# Antibody design against large ribosomal subunit protein mL53

The target is large ribosomal subunit protein mL53 from Endopterygota: MSISFSGCRSRSGGLISAIAKQIKLINLKPLVKITVRFDPFYEKVSETRKFLYHISGPKVTATNISCILKTEIVCDDSSPTVTYSFESGENIILKTSNLSTLELLKVFNRHISDHTKPSEDKEIVNSSKKEKQHKR

The starting antibody Fv, with heavy (HC) and light (LC) chains each numbered sequentially, is: VH: QVQLVQSGAEVKKPGASVKVSCKASGYTLTNRAINWVRQAPGQGLEWMGWIRGSDGETDYAQKVQGRVTMTADTSTSTAYMDLRSLRSDDTAVYYCARLELDPGGKITIVWGQGTTVTVSS VL: DIVMTQTPLSLSVTPGQPASISCKSSQSLEDGFVIYGPYWYLQKPGQPPQLLIYENTKRASGVPDRFSGSGSGTDFTLKISRVEAEDVGIYYCMQTRRKPPTFGQGTKVEIK

Backbone model:
Amino acid sequence: MSISFSGCRSRSGGLISAIAKQIKLINLKPLVKITVRFDPFYEKVSETRKFLYHISGPKVTATNISCILKTEIVCDDSSPTVTYSFESGENIILKTSNLSTLELLKVFNRHISDHTKPSEDKEIVNSSKKEKQHKR
Amino acid sequence: QVQLVQSGAEVKKPGASVKVSCKASGYTLTNRAINWVRQAPGQGLEWMGWIRGSDGETDYAQKVQGRVTMTADTSTSTAYMDLRSLRSDDTAVYYCARLELDPGGKITIVWGQGTTVTVSS
Amino acid sequence: DIVMTQTPLSLSVTPGQPASISCKSSQSLEDGFVIYGPYWYLQKPGQPPQLLIYENTKRASGVPDRFSGSGSGTDFTLKISRVEAEDVGIYYCMQTRRKPPTFGQGTKVEIK
Repeated sequence: MSISFSGCRSRSGGLISAIAKQIKLINLKPLVKITVRFDPFYEKVSETRKFLYHISGPKVTATNISCILKTEIVCDDSSPTVTYSFESGENIILKTSNLSTLELLKVFNRHISDHTKPSEDKEIVNSSKKEKQHKR
Repeated sequence: QVQLVQSGAEVKKPGASVKVSCKASGYTLTNRAINWVRQAPGQGLEWMGWIRGSDGETDYAQKVQGRVTMTADTSTSTAYMDLRSLRSDDTAVYYCARLELDPGGKITIVWGQGTTVTVSS
Repeated sequence: DIVMTQTPLSLSVTPGQPASISCKSSQSLEDGFVIYGPYWYLQKPGQPPQLLIYENTKRASGVPDRFSGSGSGTDFTLKISRVEAEDVGIYYCMQTRRKPPTFGQGTKVEIK
């Protein structure tokens, strides 16, 4: 997935808008648990901590009040991870040390989309029935 | 604390169908998927599919695609697995299973007791 | 489909001794920065399976700490530090990276 807002540079206005767009897409309904694990003294944790900040917000948590958000703070010089478990039983671990917050949000939203509906976001829910689609 | 109680054993002839029920107690089906897994005699475990109770979304294993329908009735907290065009190699114990969390946030899987389906001529 | 291959297929252990079960996947359970950790189950005689390990290394609710999981890539291991009589049964690993989820063929653990 490309960064669609800033063209050839990381401008703060374009990045903020891209992050906000991804946050609006978050729907925790298919998840049962998210664990964000990091050593605060590890060199590459800031982007993972920003991700934690964004998913802790009230708009995101309201999408599934039953989803447990757990923070594991460690002191073992290990690299950070984000782990999430789906109600279907699937469990995914992300090694996040080399991911930006935007990349993290995009991957997170892609994995959620794979468990809720087809990959296309253009489909309009009509008044009769919602049609299930597989991601292609 | 959640229990999954399945319907009783069934004996069927080839070409018939079977509908296995899985009733959840203690909670509704709306916030957890029900997986169906089968185990032929003396064999390992084979995933068949899952259904999400809240919206009825399903995903089936390719091996049984076209012969299986999974449904859920939220008013009775019961999931169903309907397997059609039965063959002798469909003889197995059929399980439903659901992911749960304990108060400390640790994961477990709650399994039904199993339903033996025997397909014989 | 991803094939999960377990070794050994049968294991006979003196009570109190350690046991180790290997599980190899036909494809990596890692994809760049994404890890699809395997699950480990125990099926005791006459019972449905029970979850032991999720996320490769985490013990499920109620699972004693003598059970541990490890590994990465295609090679995963379940260890029992001291086998007890209640640990008898068939152990399965399972992957969820690709649909359909698939199980290993199982490892039968018996007490000598």

Every structure and binding effect here is a computer prediction, not a measurement.

1. What does replacing HC arginine 32 with tyrosine, in CDR-H1, do to the starting design? Predicted affinity falls. A flexible, positive side chain becomes a neutral ring, but neither design has a reliable placement on the target, so contacts cannot explain the result. The starting design remains the reference, on which the next round builds.

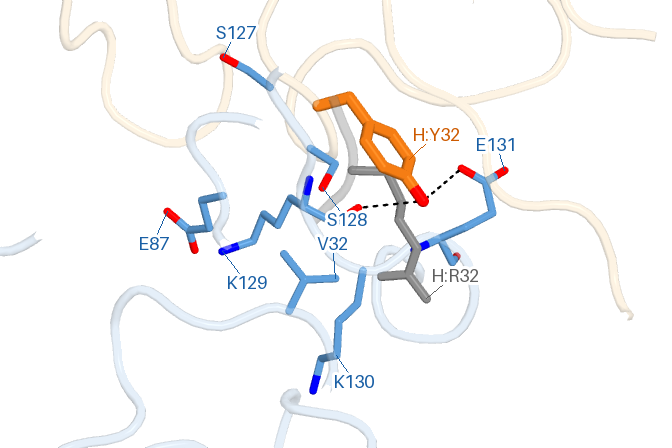
HC arginine 32 (gray) to tyrosine (orange), with target residues including Val32 and Glu87 in blue. Only one of the repeated predictions is pictured each time, with dashes for its possible hydrogen bonds; the text counts only contacts that most of the models share.

2. How do HC alanine 33 to serine (CDR-H1), LC tyrosine 36 to leucine (CDR-L1) and LC threonine 96 to isoleucine (CDR-L3) fare together? The calculation disfavors them, and they are dropped. The HC gains a hydroxyl and the LC loses two, but the binding geometry is too uncertain to suggest which matters.

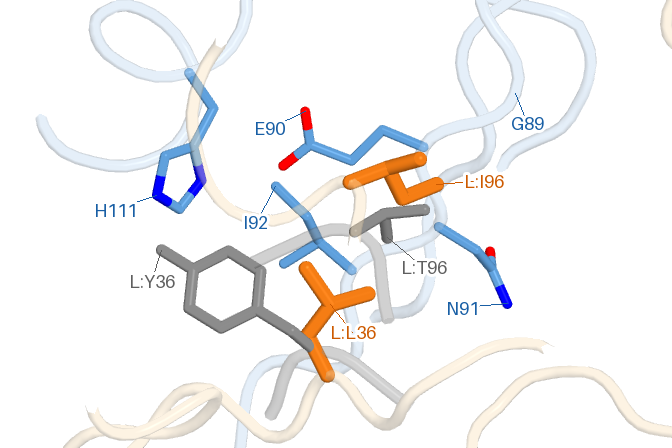
LC tyrosine 36 to leucine and threonine 96 to isoleucine, with target Glu90, Asn91, Ile92 and His111.

3. What follows from LC phenylalanine 33 to glycine, in CDR-L1? The replacement is predicted to be harmful and is not kept. Glycine removes an aromatic surface and may loosen the loop, though there is no dependable complex in which to check this.

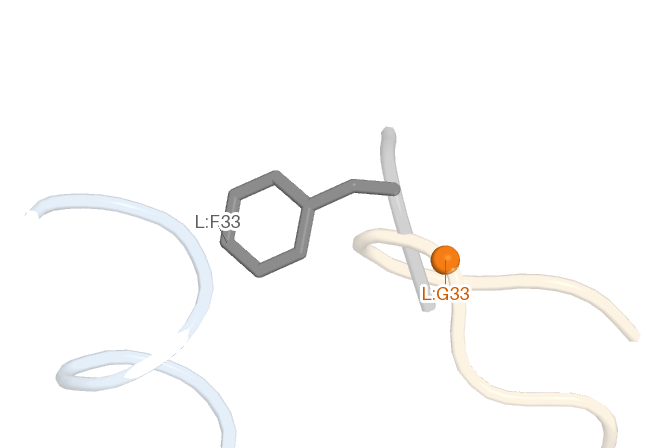
LC phenylalanine 33 to glycine, with the old binder overlaid on the new pose and no target residue near enough to draw.

4. How does the calculation treat LC isoleucine 35 to tyrosine, also in CDR-L1? Predicted affinity rises sharply, and this variant becomes the reference. The antibody now takes a well-defined position. LC Tyr35 forms a backbone-to-backbone hydrogen bond with target Ile93, lies against target Ile93 and Lys95, and hydrogen bonds to that lysine. A broad ring with a polar tip plausibly suits this strand, where a hydrophobic side chain sits beside a long, charged one.

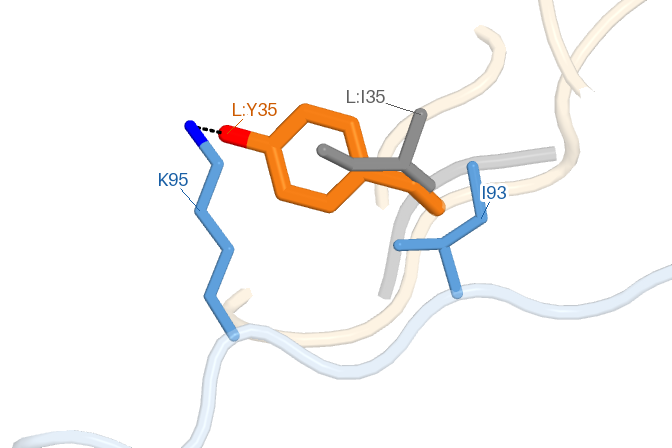
LC isoleucine 35 to tyrosine, with target Ile93 and Lys95.

5. What happens when HC arginine 32 to tyrosine joins LC valine 34 to isoleucine and LC tyrosine 35 to glutamate? The combination is strongly disfavored, and the reference stands. In the reference, HC Arg32 rests on target Val32 and makes a backbone hydrogen bond to target Glu87. LC Val34 meets target Leu94 and His111, while LC Tyr35 holds target Ile93 and Lys95. The variant has no clear binding position, and this round cannot assign the loss to one replacement.

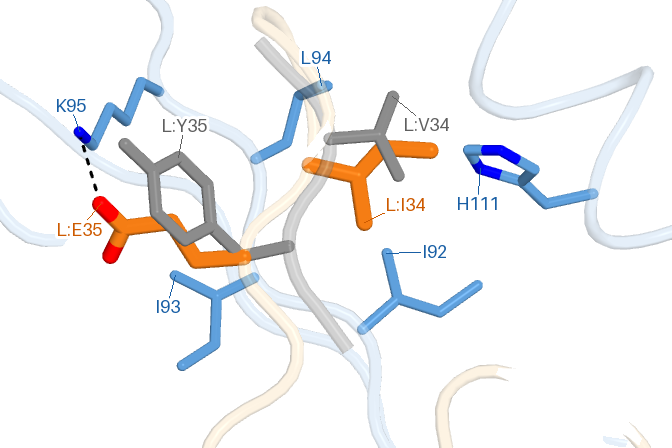
LC valine 34 to isoleucine and tyrosine 35 to glutamate, with target Ile93, Leu94, Lys95 and His111.

6. What comes of HC tryptophan 50 to tyrosine, arginine 52 to tyrosine and aspartate 59 to glutamine, all in CDR-H2, with LC threonine 96 to aspartate? Predicted affinity falls steeply, so none is kept. Beforehand, HC Trp50 touches target Ser88, HC Arg52 forms a salt bridge with target Glu87, LC Thr96 touches target Glu90, and HC Asp59 has no steady partner. Afterward, the placement is uncertain. Removing a positive charge and adding a negative one near two target glutamates may contribute.

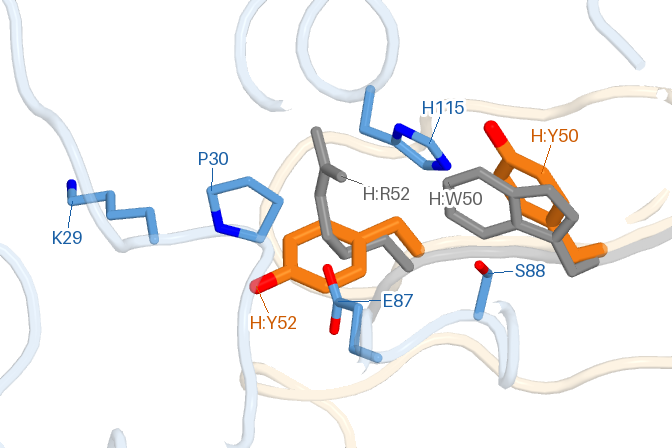
HC arginine 52 to tyrosine and tryptophan 50 to tyrosine, overlaid on the reference pose, with target residues including Glu87 and Ser88.

7. What does HC arginine 32 to tyrosine do alone in the current reference? It is predicted to be very harmful and is discarded. The defined pose disappears, along with this residue's modelled contacts to target Val32 and Glu87. Arginine's flexible stem probably fits against the valine better than a rigid ring does, and its charge may suit the nearby glutamate.

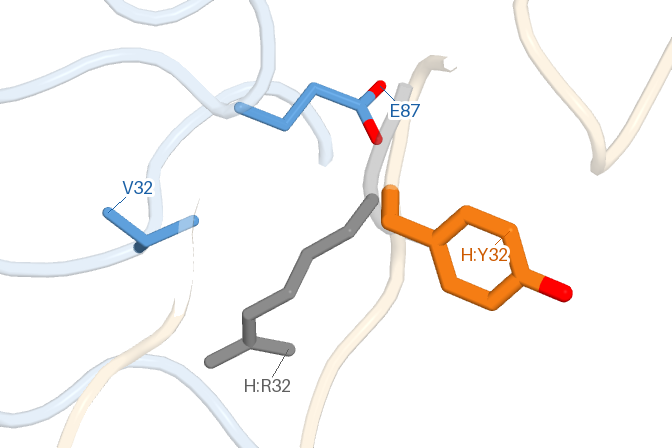
HC arginine 32 to tyrosine, overlaid on the reference pose, with target Val32 and Glu87.

8. How do HC leucine 101 to valine (CDR-H3), LC glutamate 55 to arginine (CDR-L2) and LC lysine 99 to arginine (CDR-L3) turn out? The calculation heavily disfavors them, leaving the reference unchanged. HC Leu101 ordinarily nestles against target Val32 and Ile68, while LC Glu55 contacts target Thr83 and Asn91 and hydrogen bonds to target Ser85. LC Lys99 has no lasting contact. The variant cannot be placed reliably, perhaps because valine falls short of the hydrophobic patch or LC Arg55 crowds the polar one.

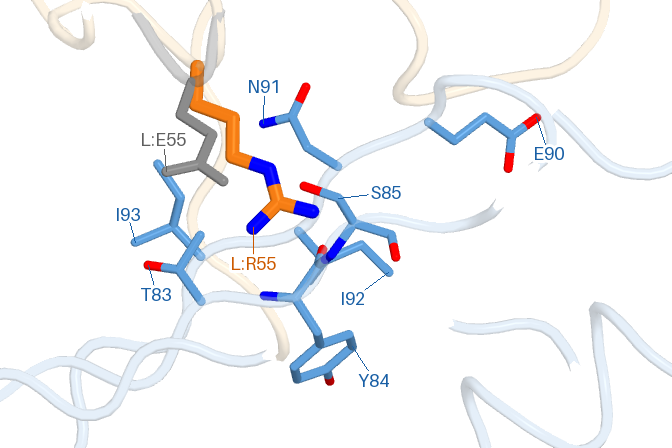
LC glutamate 55 to arginine, overlaid on the reference pose, with target residues including Thr83, Ser85 and Asn91.

9. What is the effect of LC arginine 97 to aspartate, in CDR-L3? Predicted affinity falls a long way, and the arginine stays. LC Arg97 has no steady target contact, so direct contacts do not explain why the variant loses its defined position. Reversing the charge might alter the loop's shape or its electrostatics.

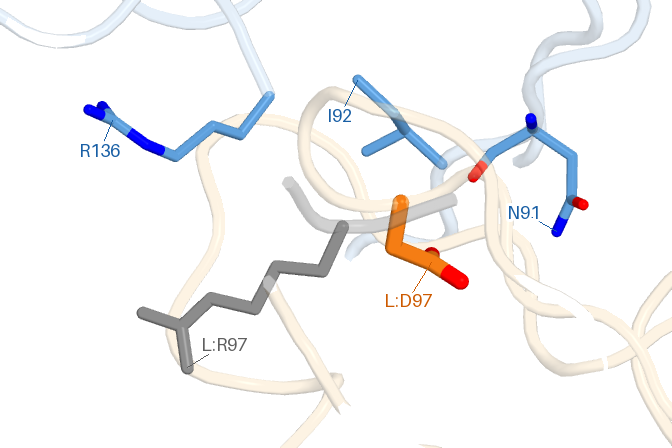
LC arginine 97 to aspartate, overlaid on the reference pose, with target Asn91, Ile92 and Arg136.

10. What results from HC glutamate 57 to asparagine (CDR-H2), HC glycine 105 to tryptophan (CDR-H3) and LC arginine 98 to glutamine (CDR-L3)? The set is predicted to be very harmful and is dropped. HC Asn57 leans on target Lys117, where glutamate only grazes target His115, Thr116 and Lys117. HC Trp105 keeps glycine's backbone hydrogen bond to target Lys33 and adds contact with target Ile68, while LC position 98 stays unengaged. However, the pose shifts, and target Glu87 loses its hydrogen bond with the HC Ala33 backbone and its salt bridge with HC Arg52. The local gains apparently come at the expense of the wider fit.

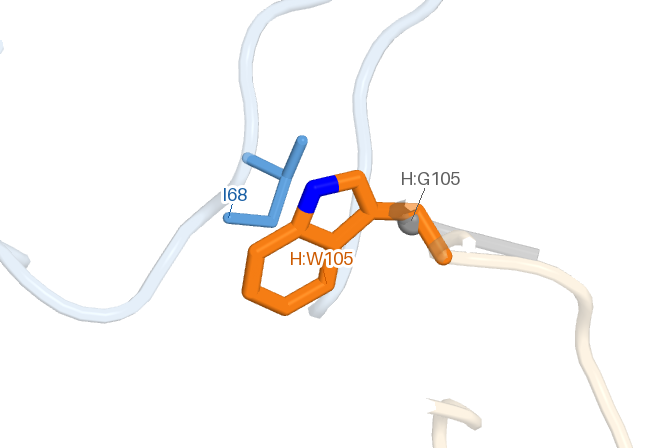
HC glycine 105 to tryptophan, with target Ile68.

11. How does the design respond to HC arginine 32 to serine, LC tyrosine 36 to glycine and LC threonine 96 to glutamine? This variant is strongly disfavored by the calculation, and the reference holds. The original residues touch target Val32, Ile92 and Glu90, respectively, whereas the variant has no trustworthy pose. Serine and glycine remove much packing surface, a plausible cost that cannot be separated from the glutamine's effect.

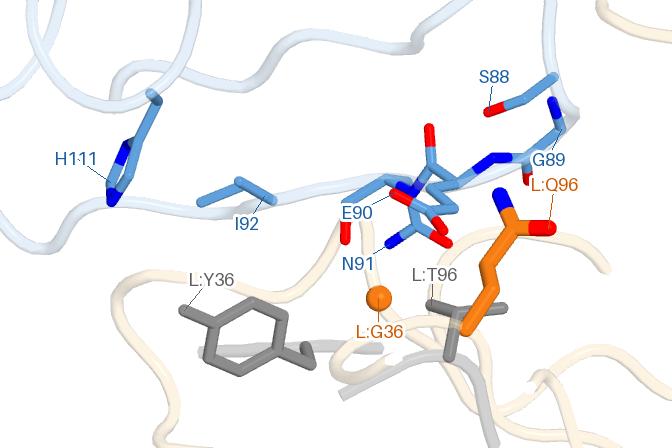
LC threonine 96 to glutamine and tyrosine 36 to glycine, overlaid on the reference pose, with target residues including Glu90 and Ile92.

12. What does LC lysine 99 to tryptophan bring? Predicted affinity falls sharply, so lysine is retained. It makes no consistent target contact, which leaves the variant's uncertain placement unexplained. A bulky ring may disturb CDR-L3, or the lost charge may matter.

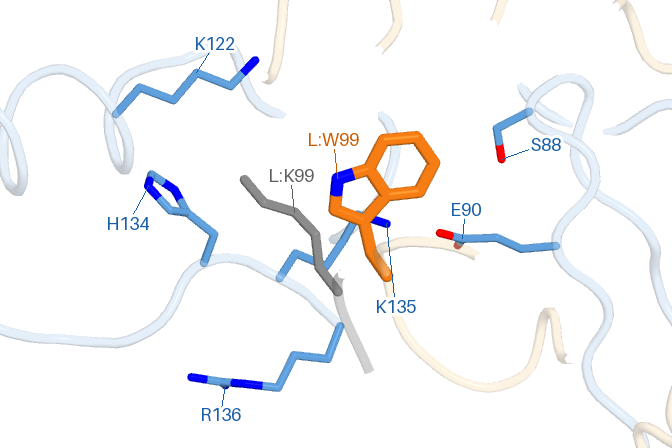
LC lysine 99 to tryptophan, overlaid on the reference pose, with target residues including Ser88 and Glu90.

13. How do HC isoleucine 34 to valine (CDR-H1), HC glutamate 57 to leucine and LC phenylalanine 33 to tyrosine fare? They are predicted to be helpful, and all three enter the reference. HC Leu57 turns a glancing approach into packing against target Lys117, plausibly along its hydrocarbon stem. LC Tyr33 preserves phenylalanine's backbone pairing with target Lys95 and its contacts with target Leu99 and Val107. HC position 34 has no steady partner either way. The leucine offers the most visible explanation, but its contribution is not isolated.

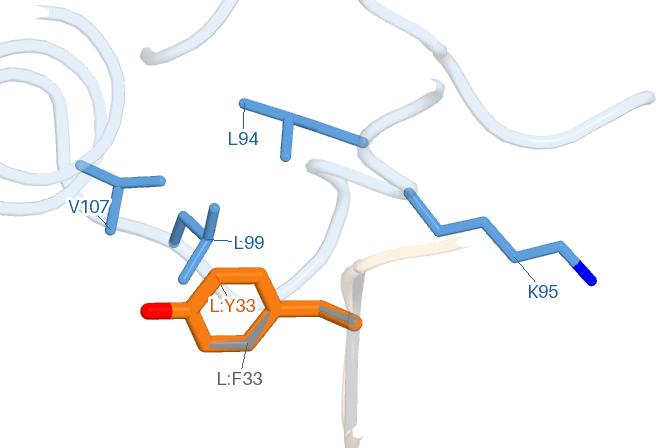
LC phenylalanine 33 to tyrosine, with target Leu94, Lys95, Leu99 and Val107.

14. What happens with HC threonine 30 to valine (CDR-H1), HC leucine 99 to isoleucine (CDR-H3), LC tyrosine 33 to phenylalanine and LC tyrosine 35 to glutamate? Predicted affinity is about unchanged, and the reference stays. HC Val30 newly brushes target Ser66, and HC Ile99 adds target Glu87 to leucine's contact with target Val32. LC Phe33 keeps the tyrosine's contacts and also leans on target Lys95. LC Glu35 retains the backbone bond and packing along the strand, and both it and LC Glu30 form salt bridges with target Lys95. Losing the bridge between HC Arg52 and target Glu87 may offset these gains.

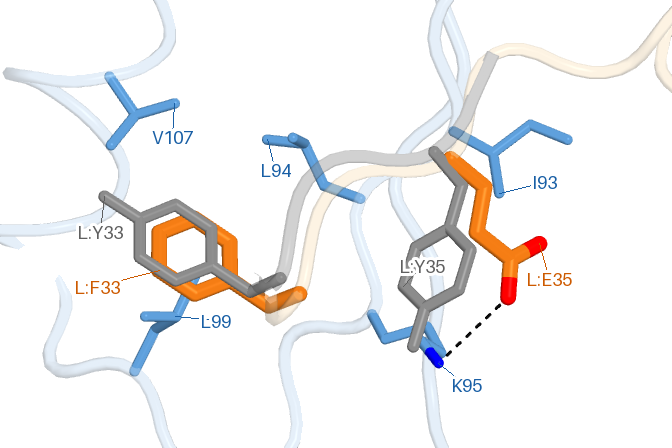
LC tyrosine 33 to phenylalanine and tyrosine 35 to glutamate, with the old binder overlaid on the new pose beside target Ile93, Lys95, Leu99 and Val107.

15. What if HC threonine 30 to valine and HC leucine 99 to isoleucine come with HC glycine 53 to threonine (CDR-H2) and LC proline 101 to tyrosine (CDR-L3)? The calculation favors this set, which becomes the reference. HC Val30 again grazes target Ser66, and HC Ile99 trades target Val32 for Glu87. LC Tyr101 just reaches target Ser88 and Glu90, unlike proline, while HC position 53 still has no steady contact. HC Arg52 again loses its salt bridge to target Glu87. These modest contacts do not clearly explain the gain, and no single replacement can claim it.

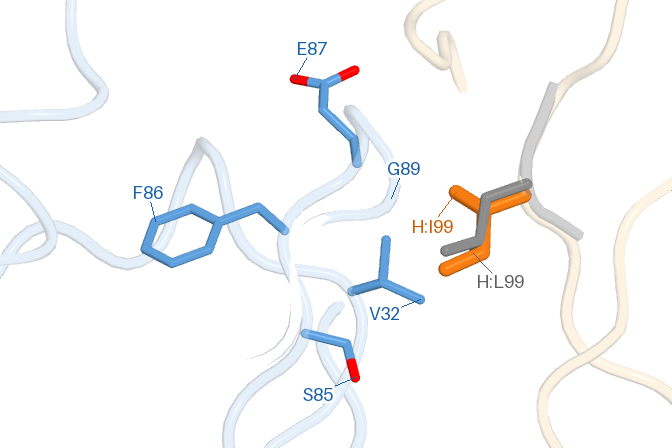
HC leucine 99 to isoleucine, with target residues including Val32 and Glu87.

The best design overall carries the replacements from rounds 4, 13 and 15, and is predicted to bind far better than the start: VH: QVQLVQSGAEVKKPGASVKVSCKASGYTLVNRAVNWVRQAPGQGLEWMGWIRTSDGLTDYAQKVQGRVTMTADTSTSTAYMDLRSLRSDDTAVYYCARIELDPGGKITIVWGQGTTVTVSS VL: DIVMTQTPLSLSVTPGQPASISCKSSQSLEDGYVYYGPYWYLQKPGQPPQLLIYENTKRASGVPDRFSGSGSGTDFTLKISRVEAEDVGIYYCMQTRRKPYTFGQGTKVEIK

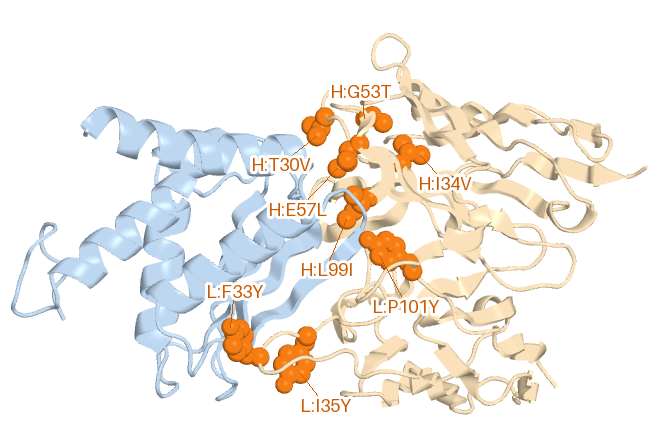
The final complex, with the target pale blue, the binder pale orange and side chains that differ from the start as orange spheres.

The predictions favor a binder whose CDR-L1 pairs its backbone with target Ile93 and Lys95. Tyrosine at LC position 35 gives the clearest gain, although glutamate is tolerated there in one combination. Beside it, the favored designs place an aromatic ring at LC position 33 against target Leu99 and Val107, LC Val34 against target Leu94 and His111, and LC Tyr36 against target Ile92. Polar LC Tyr39 and Glu55 meet target Asn91, and neutral LC Thr96 meets target Glu90.

On the HC, the favored arrangement has Arg32 against target Val32, hydrophobic Leu101 against target Val32 and Ile68, and Leu57 against target Lys117. HC Ala33, Asn35, Trp50, Arg52 and Ile99 surround target Glu87 and Ser88, where the salt bridge appears dispensable. The calculations argue against tyrosine at HC position 32 and glycine at LC position 33. They also disfavor aspartate at LC position 97 and tryptophan at LC position 99, even though the basic residues there make no steady contact with the target.